The target is an MPN domain-containing protein from Sphingomonas glacialis.

Target sequence: MADCGGGLAVPERARASDQAARPERRDRAVLDRQRILGGAADRDPRDRDSPPFAPGAAPRRGPGLGQPFALDQALSDHLVATIGRCAIERVRVFFVDRQGRLLRDAVVSEGDGQSVTLPIATIVRQALAVRAAGILVVHNHPSGALAPSSGDRIATRALRRRADAAGIALIEHLIVARTGCSGILAASLAAS

Starting minibinder sequence: MNDYDGYDRLLIIRVDEDGNVSRLVLEANEDGEYSDEDYELIDRIFYSALDEAADVIMDEDREEATFVDGDVSVTIRFIRD

A model of the two together, with the target as the first chain:
Amino acid sequence: MADCGGGLAVPERARASDQAARPERRDRAVLDRQRILGGAADRDPRDRDSPPFAPGAAPRRGPGLGQPFALDQALSDHLVATIGRCAIERVRVFFVDRQGRLLRDAVVSEGDGQSVTLPIATIVRQALAVRAAGILVVHNHPSGALAPSSGDRIATRALRRRADAAGIALIEHLIVARTGCSGILAASLAAS
Amino acid sequence: MNDYDGYDRLLIIRVDEDGNVSRLVLEANEDGEYSDEDYELIDRIFYSALDEAADVIMDEDREEATFVDGDVSVTIRFIRD
Repeated sequence: MADCGGGLAVPERARASDQAARPERRDRAVLDRQRILGGAADRDPRDRDSPPFAPGAAPRRGPGLGQPFALDQALSDHLVATIGRCAIERVRVFFVDRQGRLLRDAVVSEGDGQSVTLPIATIVRQALAVRAAGILVVHNHPSGALAPSSGDRIATRALRRRADAAGIALIEHLIVARTGCSGILAASLAAS
Repeated sequence: MNDYDGYDRLLIIRVDEDGNVSRLVLEANEDGEYSDEDYELIDRIFYSALDEAADVIMDEDREEATFVDGDVSVTIRFIRD
């Protein structure tokens, strides 16, 4: 509820950085995608069945701005408990810096119960405005289905191409429902 | 990795700024695969939509996506028989 949609409407044009091969462009490549995703991809599934947390430490709030960001059990539980229970589809984006710290957390789109728009241009503009190195995109399926549709997959491809062109890594696109989360990029990898 | 394999047909629909509709149907081979020429044709039609679309409409129930930029749209629908 707090500050959703409060992201700046950024009047600044995204700048293609100086065409000279500056070290800063290579620093984007050092974003530790493995650490951010390692909580979901590298962990033993049996460890994920451990008691989720102590009482009073319930994951009722989202990850903290400026803090290390990871797709861990706490984030997954938070997403399931919030966006995963919505009857209307929403798109929420987490923006991170090169060190993996959370820069911005915003709902960027809300559907009508039938479909939802992935607002690619807006997501890229917001990422550039906060100088994000990476984004993690989430949308929910009110139906409860975790499998990505063909539309979800090709929309993700388009977002990835546009983010890459702007120097921003698409870390993952999660589908969230009341029963869990599924990563679209991870699902594509597992299929191969 | 290949978004199209496993579907029997792809229907691509373009609506231009004047409202004119163009359609292309591509059919997979017996193994459910599309040729390199199919992919090049898809890329040619979609190139602007994939790179310049402001929005993509995702529908949970339908096997399709619609790429929108102003009055222009391109829809790809994935069909299994």

All structures and effects described here come from computation, and none has been measured experimentally.

The binder substitution p.Phe67Leu is expected to enhance affinity. In strand 4 of the starting design, Phe67 rests against target Ile154 and Ala158. Leucine keeps only the Ile154 contact, but binder Leu50 now reaches target Arg157, and binder Ala65 reaches Ile154. A smaller hydrophobic side chain may let its neighbours settle closer to this target helix. The mutant becomes the template, the best design so far, on which further substitutions are made.

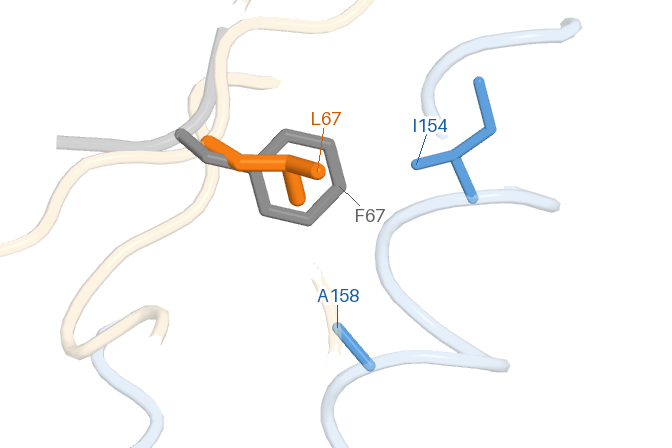
Binder p.Phe67Leu beside target Ile154 and Ala158, with the old side chain gray, the new one orange and target residues blue. Dashes in these pictures mark polar contacts in a single prediction; the discussion ignores those that don't recur across predictions.

The p.Met1Arg + p.Ala54Phe mutant is predicted to be strongly deleterious. In the template, loop residue Met1 has no stable contact with the target, while Ala54 in strand 3 forms backbone hydrogen bonds with target Ile120 and Ala121. The mutant cannot be placed reliably on the target. A bulky ring may disrupt that backbone pairing, though the two substitutions cannot be judged separately.

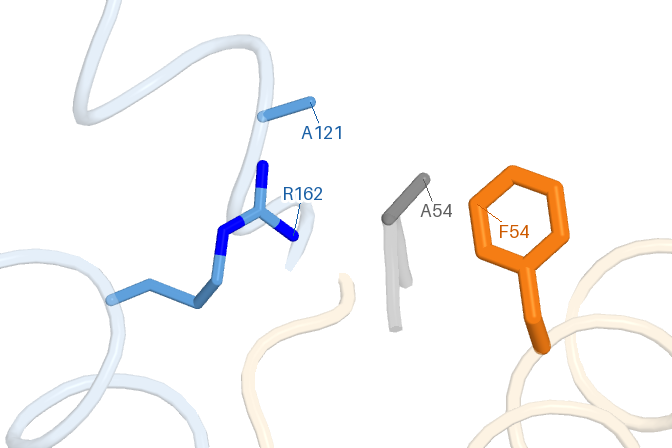
Binder p.Ala54Phe, overlaid on the template's pose, with target Ala121 and Arg162.

With p.Asp55Pro + p.Phe78Asp, the design is expected to be a weaker binder. Asp55 in strand 3 lies against target Thr117, which proline only grazes. Phe78 in strand 5 covers target Ser150 and Ile154, whereas aspartate hydrogen-bonds to Ser150 and gives up Ile154. The binder shifts, and its Leu50 leaves the target helix. Either proline's poor fit in a strand or the loss of hydrophobic cover could be responsible.

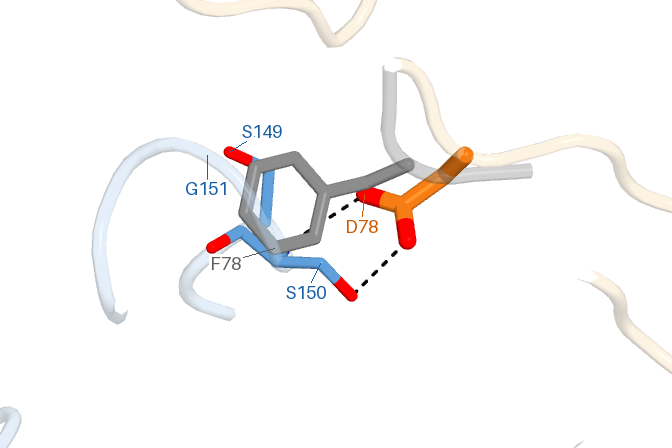
Binder p.Phe78Asp near target Ser149, Ser150 and Gly151, with the template overlaid on the new pose.

Introducing p.Ile57Tyr is expected to reduce affinity sharply. Ile57 in strand 3 only brushes target Ser115, Val116 and Thr117. Tyrosine packs against Ser115 and hydrogen-bonds to it, but the binder moves: its Leu50 loses target Arg157 and Arg161, and its Ala53 loses a backbone hydrogen bond to target Arg162. The local gain seems too small to repay the displacement.

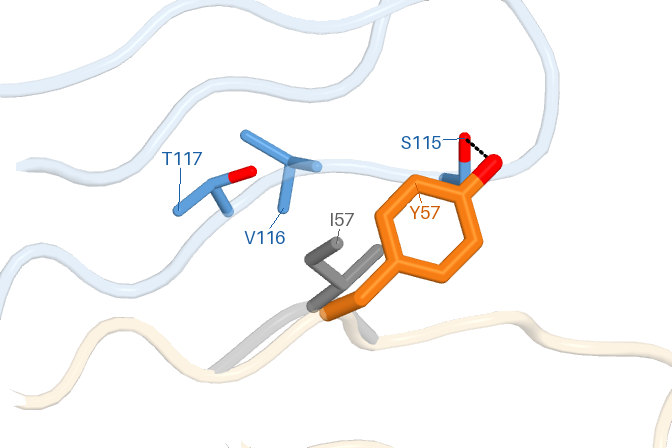
Binder p.Ile57Tyr with target Ser115, Val116 and Thr117.

The p.Asp51Phe mutant is a poorer predicted binder. Asp51 in helix 1 forms a salt bridge with target Arg161, while phenylalanine finds no lasting partner. The pose changes, again costing contacts at binder Leu50 and Ala53. The charge pair probably helps hold this end of the helix in place.

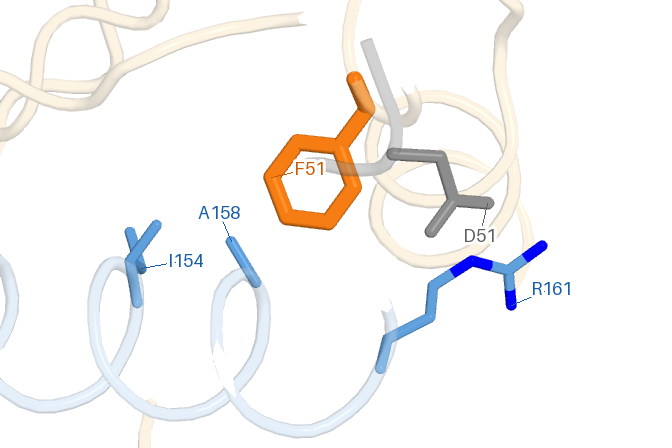
Binder p.Asp51Phe near target Ile154, Ala158 and Arg161, with the template overlaid on the new pose.

Together, p.Asp55Leu + p.Ala65Phe are predicted to be very harmful. The template's Asp55 touches target Thr117, and its Ala65, in strand 4, touches target Ile154. No dependable complex emerges for the mutant, so there are no new contacts to inspect. Phenylalanine may be too large to fit against the target helix, but the leucine could also contribute.

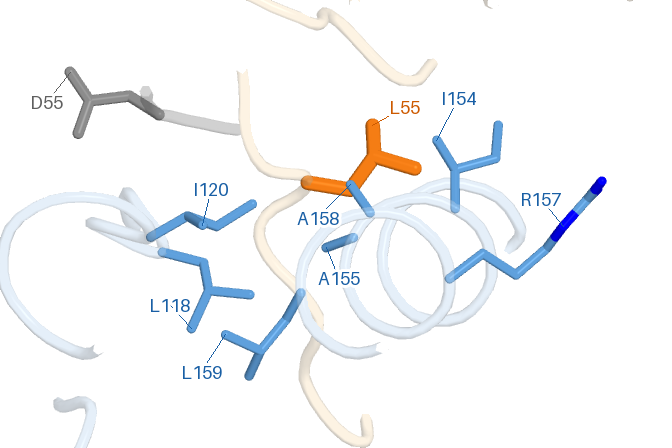
Binder p.Asp55Leu, overlaid on the template's pose, with target residues including Leu118, Ile120 and Ile154.

The substitution p.Leu50Val is expected to reduce affinity. From helix 1, Leu50 spans target Arg157, Ala158 and Arg161, but valine reaches only Ala158. Binder Ala54 also loses its backbone bonds to target Ile120 and Ala121. Leucine's extra length probably matters, since it can lie along the nonpolar stems of the arginines, and valine is also less at home in a helix.

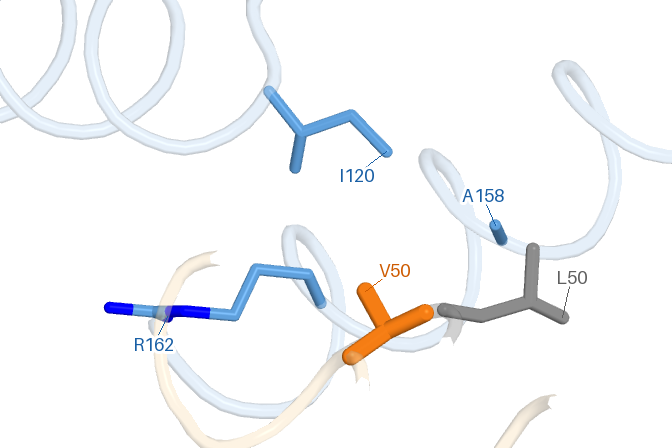
Binder p.Leu50Val near target Ile120, Ala158 and Arg162, with the template overlaid on the new pose.

The p.Ala54Asp mutant is expected to be a stronger binder. Aspartate preserves alanine's backbone bonds to target Ile120 and Ala121, and adds packing against Ala121 and a salt bridge with target Arg162. A short acidic side chain appears to exploit the nearby positive charge without disturbing the strand. This mutant, which also carries Leu67, becomes the template.

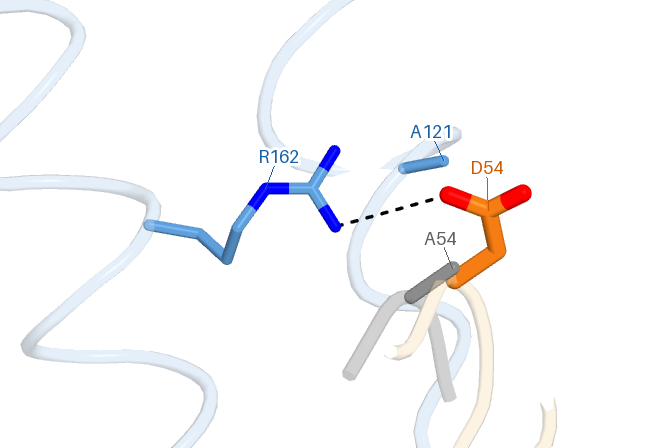
Binder p.Ala54Asp with target Ala121 and Arg162.

The change p.Tyr4Phe is predicted to be neutral. Tyr4, in the binder's N-terminal loop, makes only glancing contact with target Arg157, and phenylalanine makes none that persists. The hydroxyl seems to contribute little here, and the template stays as it is.

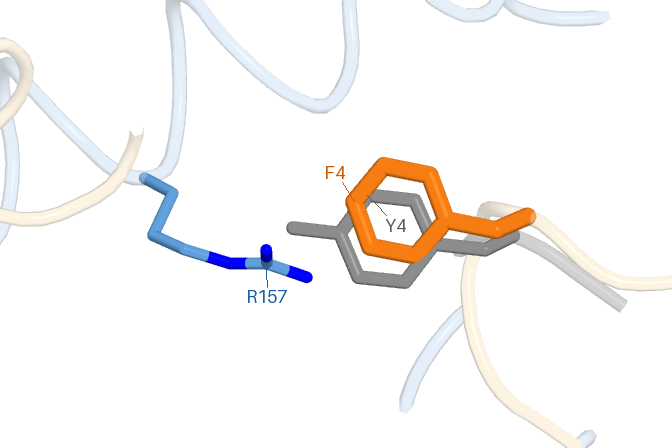
Binder p.Tyr4Phe with target Arg157.

With p.Phe46Arg, the design is a much poorer predicted binder. Phe46 in helix 1 has no consistent target contact, but arginine brings a positive charge close to target Arg157. Repulsion is a likely cause, and removing the ring may also loosen the binder's own packing.

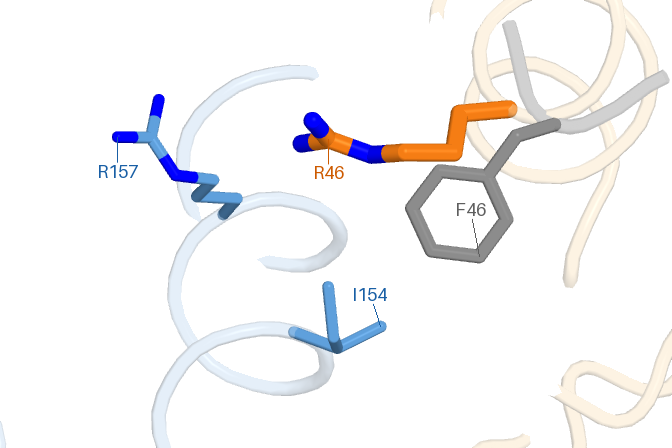
Binder p.Phe46Arg with target Ile154 and Arg157.

The pair p.Asp51Glu + p.Phe78Lys is expected to reduce affinity greatly. Glutamate retains the salt bridge to target Arg161. Lysine hydrogen-bonds to target Ser150 but loses phenylalanine's contact with target Ile154, just as aspartate does. This suggests that binder position 78 needs a hydrophobic residue, although neither charged replacement is tested alone.

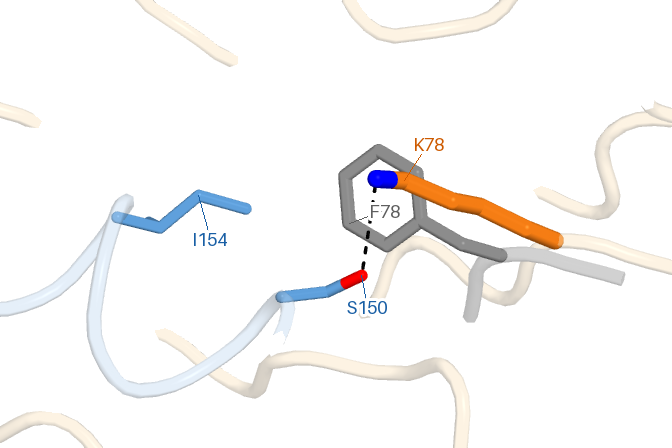
Binder p.Phe78Lys with target Ser150 and Ile154.

The substitution p.Asp36Asn is predicted to be harmless, with no gain either. Neither side chain at this helix 1 position engages the target steadily, which probably explains why the charge is dispensable. The template keeps Asp36.

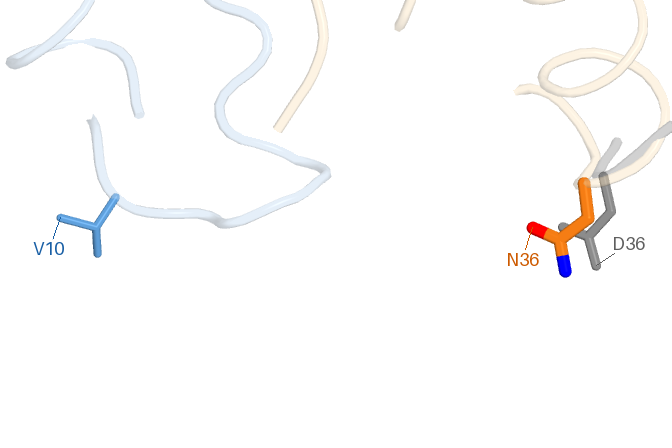
Binder p.Asp36Asn with target Val10.

The p.Val15Glu + p.Asp54Phe mutant is expected to be a far weaker binder. Val15 in strand 1 has no regular target partner, whereas Asp54 supplies backbone bonds and the salt bridge to target Arg162. As with the earlier Phe54 mutant, no trustworthy binding pose is found. That casts suspicion on the ring, though a charge at position 15 could also unsettle the binder's fold.

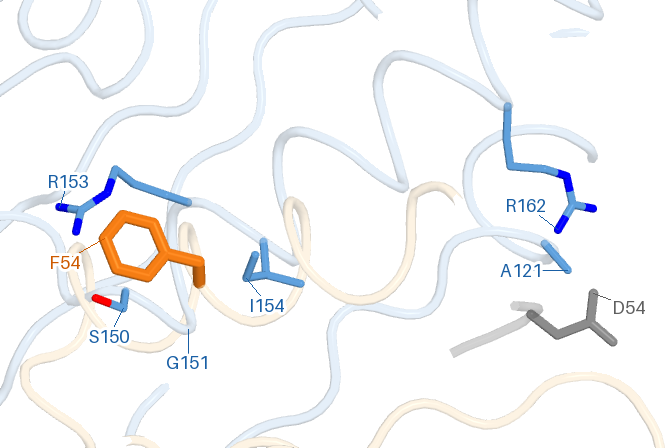
Binder p.Asp54Phe, overlaid on the template's pose, with target residues including Ala121 and Arg162.

Combining p.Tyr39Lys + p.Val56Phe is predicted to be neutral. Position 39 in helix 1 makes no sustained target contact in either form. In strand 3, Phe56 keeps valine's backbone pairing with target Leu118 and its contact with target Ala155, and extends to Ile120 and Ala158. However, the binder shifts and its Leu50 loses target Arg157 and Arg161. Gains and losses may cancel, and neither substitution is kept.

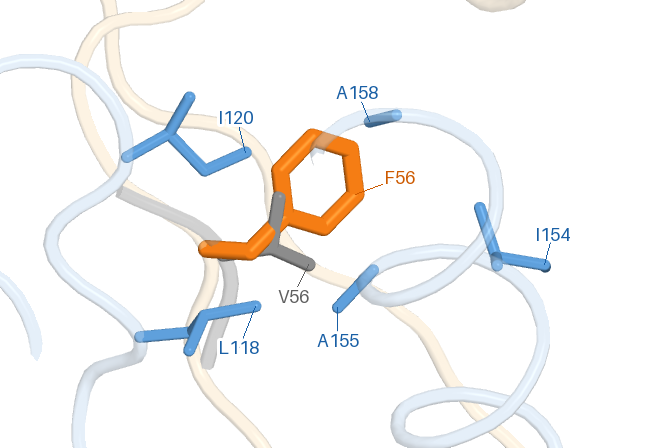
Binder p.Val56Phe near target Leu118, Ile120, Ala155 and Ala158, with the template overlaid on the new pose.

Introducing p.Asp55Asn is expected to leave affinity about the same. Asparagine sits against target Thr117 as aspartate does, so this contact apparently needs no negative charge. The template retains Asp55.

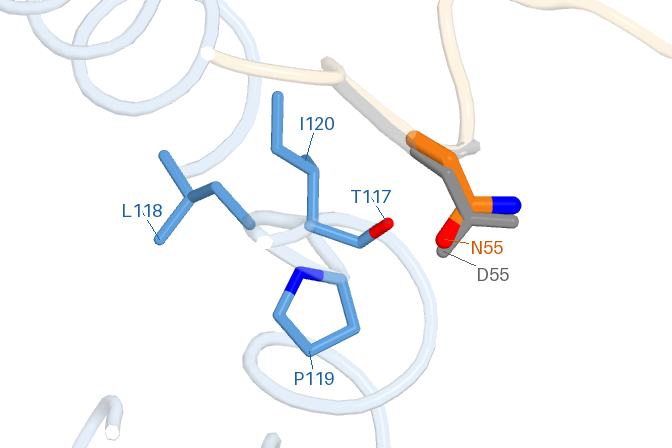
Binder p.Asp55Asn with target Thr117, Leu118, Pro119 and Ile120.

The change p.Ala53Asp is predicted to be highly deleterious. Ala53, in the loop before strand 3, makes a backbone hydrogen bond to target Arg162, whereas aspartate only skims Arg162 and Ala121. The binder is displaced, and its Asp51 loses the salt bridge to target Arg161. The same replacement is favored one position along, so an acid near an arginine seems to help only when the geometry suits it.

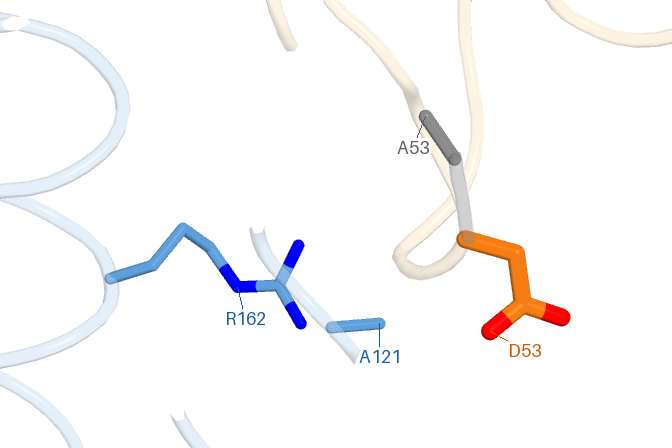
Binder p.Ala53Asp with target Ala121 and Arg162.

The p.Met58Ile + p.Ala65Val mutant is a better predicted binder. In strand 3, Ile58 keeps methionine's backbone pairing with target Val116 and its contact with Ala155, while giving up target His139 and Asp152. Val65, like alanine, rests on target Gly151 and Ile154. Elsewhere, binder Glu52 gains a backbone bond to target Arg162, binder Val56 reaches target Ile120, and binder Asp59 hydrogen-bonds to target Gln114. Both new residues are beta-branched and may steady their strands, but neither can be credited alone. Both pass into the new template.

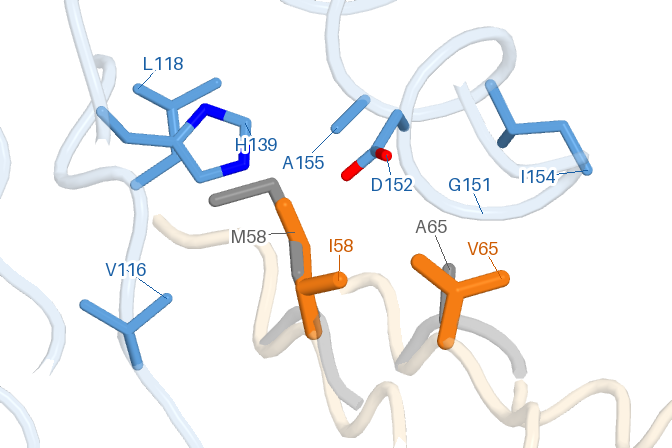
Binder p.Met58Ile + p.Ala65Val with target residues including Val116, Gly151, Ile154 and Ala155.

The substitution p.Asp59Glu is predicted to be harmful. Asp59 in strand 3 touches target Gln114 and Ser115 and hydrogen-bonds to Gln114, while glutamate keeps only the Ser115 contact. Binder Glu60 gains a backbone bond with Gln114, but binder Glu52 loses its bond to target Arg162. Since the charge is unchanged, the extra methylene probably spoils the fit, and the template keeps Asp59.

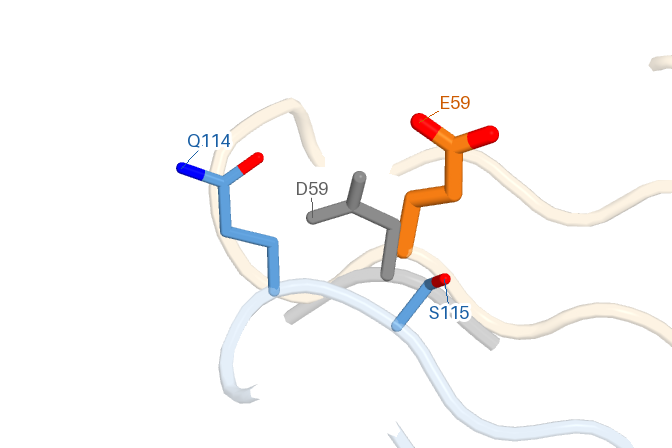
Binder p.Asp59Glu with target Gln114 and Ser115.

The best design overall carries p.Ala54Asp + p.Met58Ile + p.Ala65Val + p.Phe67Leu. Its interface is modelled with confidence, and it is expected to be a much stronger binder than the starting design.

Final sequence: MNDYDGYDRLLIIRVDEDGNVSRLVLEANEDGEYSDEDYELIDRIFYSALDEADDVIIDEDREEVTLVDGDVSVTIRFIRD

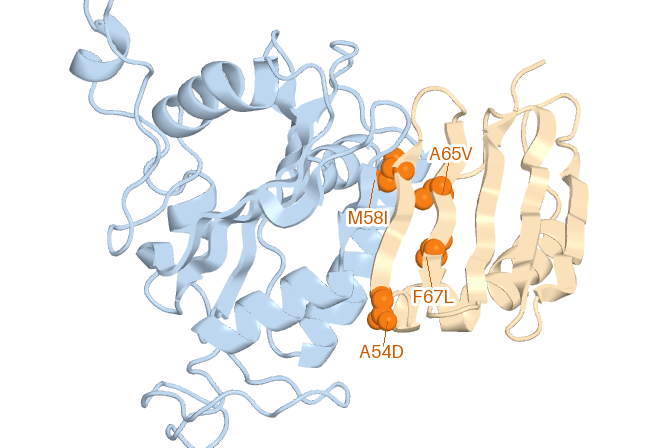
The whole final complex, with the target pale blue, the binder pale orange and the side chains that differ from the start as orange spheres.

For this target, the predictions favor a binder whose strand 3 pairs backbone to backbone through positions 54, 56 and 58, meeting target Ile120 and Ala121, Leu118, and Val116 respectively. They also favor hydrophobic cover for the target helix from Ser150 to Arg162, provided by binder Leu50, Val56, Ile58, Val65 and Phe78, with leucine preferred to phenylalanine at 67. Around this patch, binder Asp3 pairs with target Arg153 and Arg157, binder Asp51 with target Arg161, and binder Asp54 with target Arg162, while the short binder Asp59 suits target Gln114. Binder positions 4, 36 and 55 tolerate conservative changes.

On the binder, the predictions argue against arginine at 46, shortening Leu50, replacing the acid at 51 with a ring, aspartate at 53, tyrosine at 57 and lengthening Asp59. Less certainly, because the evidence comes from double mutants, they disfavor large rings at 54 and 65 and a charge at 78. The favored substitutions are modest ones that add contacts while leaving the binder's pose intact.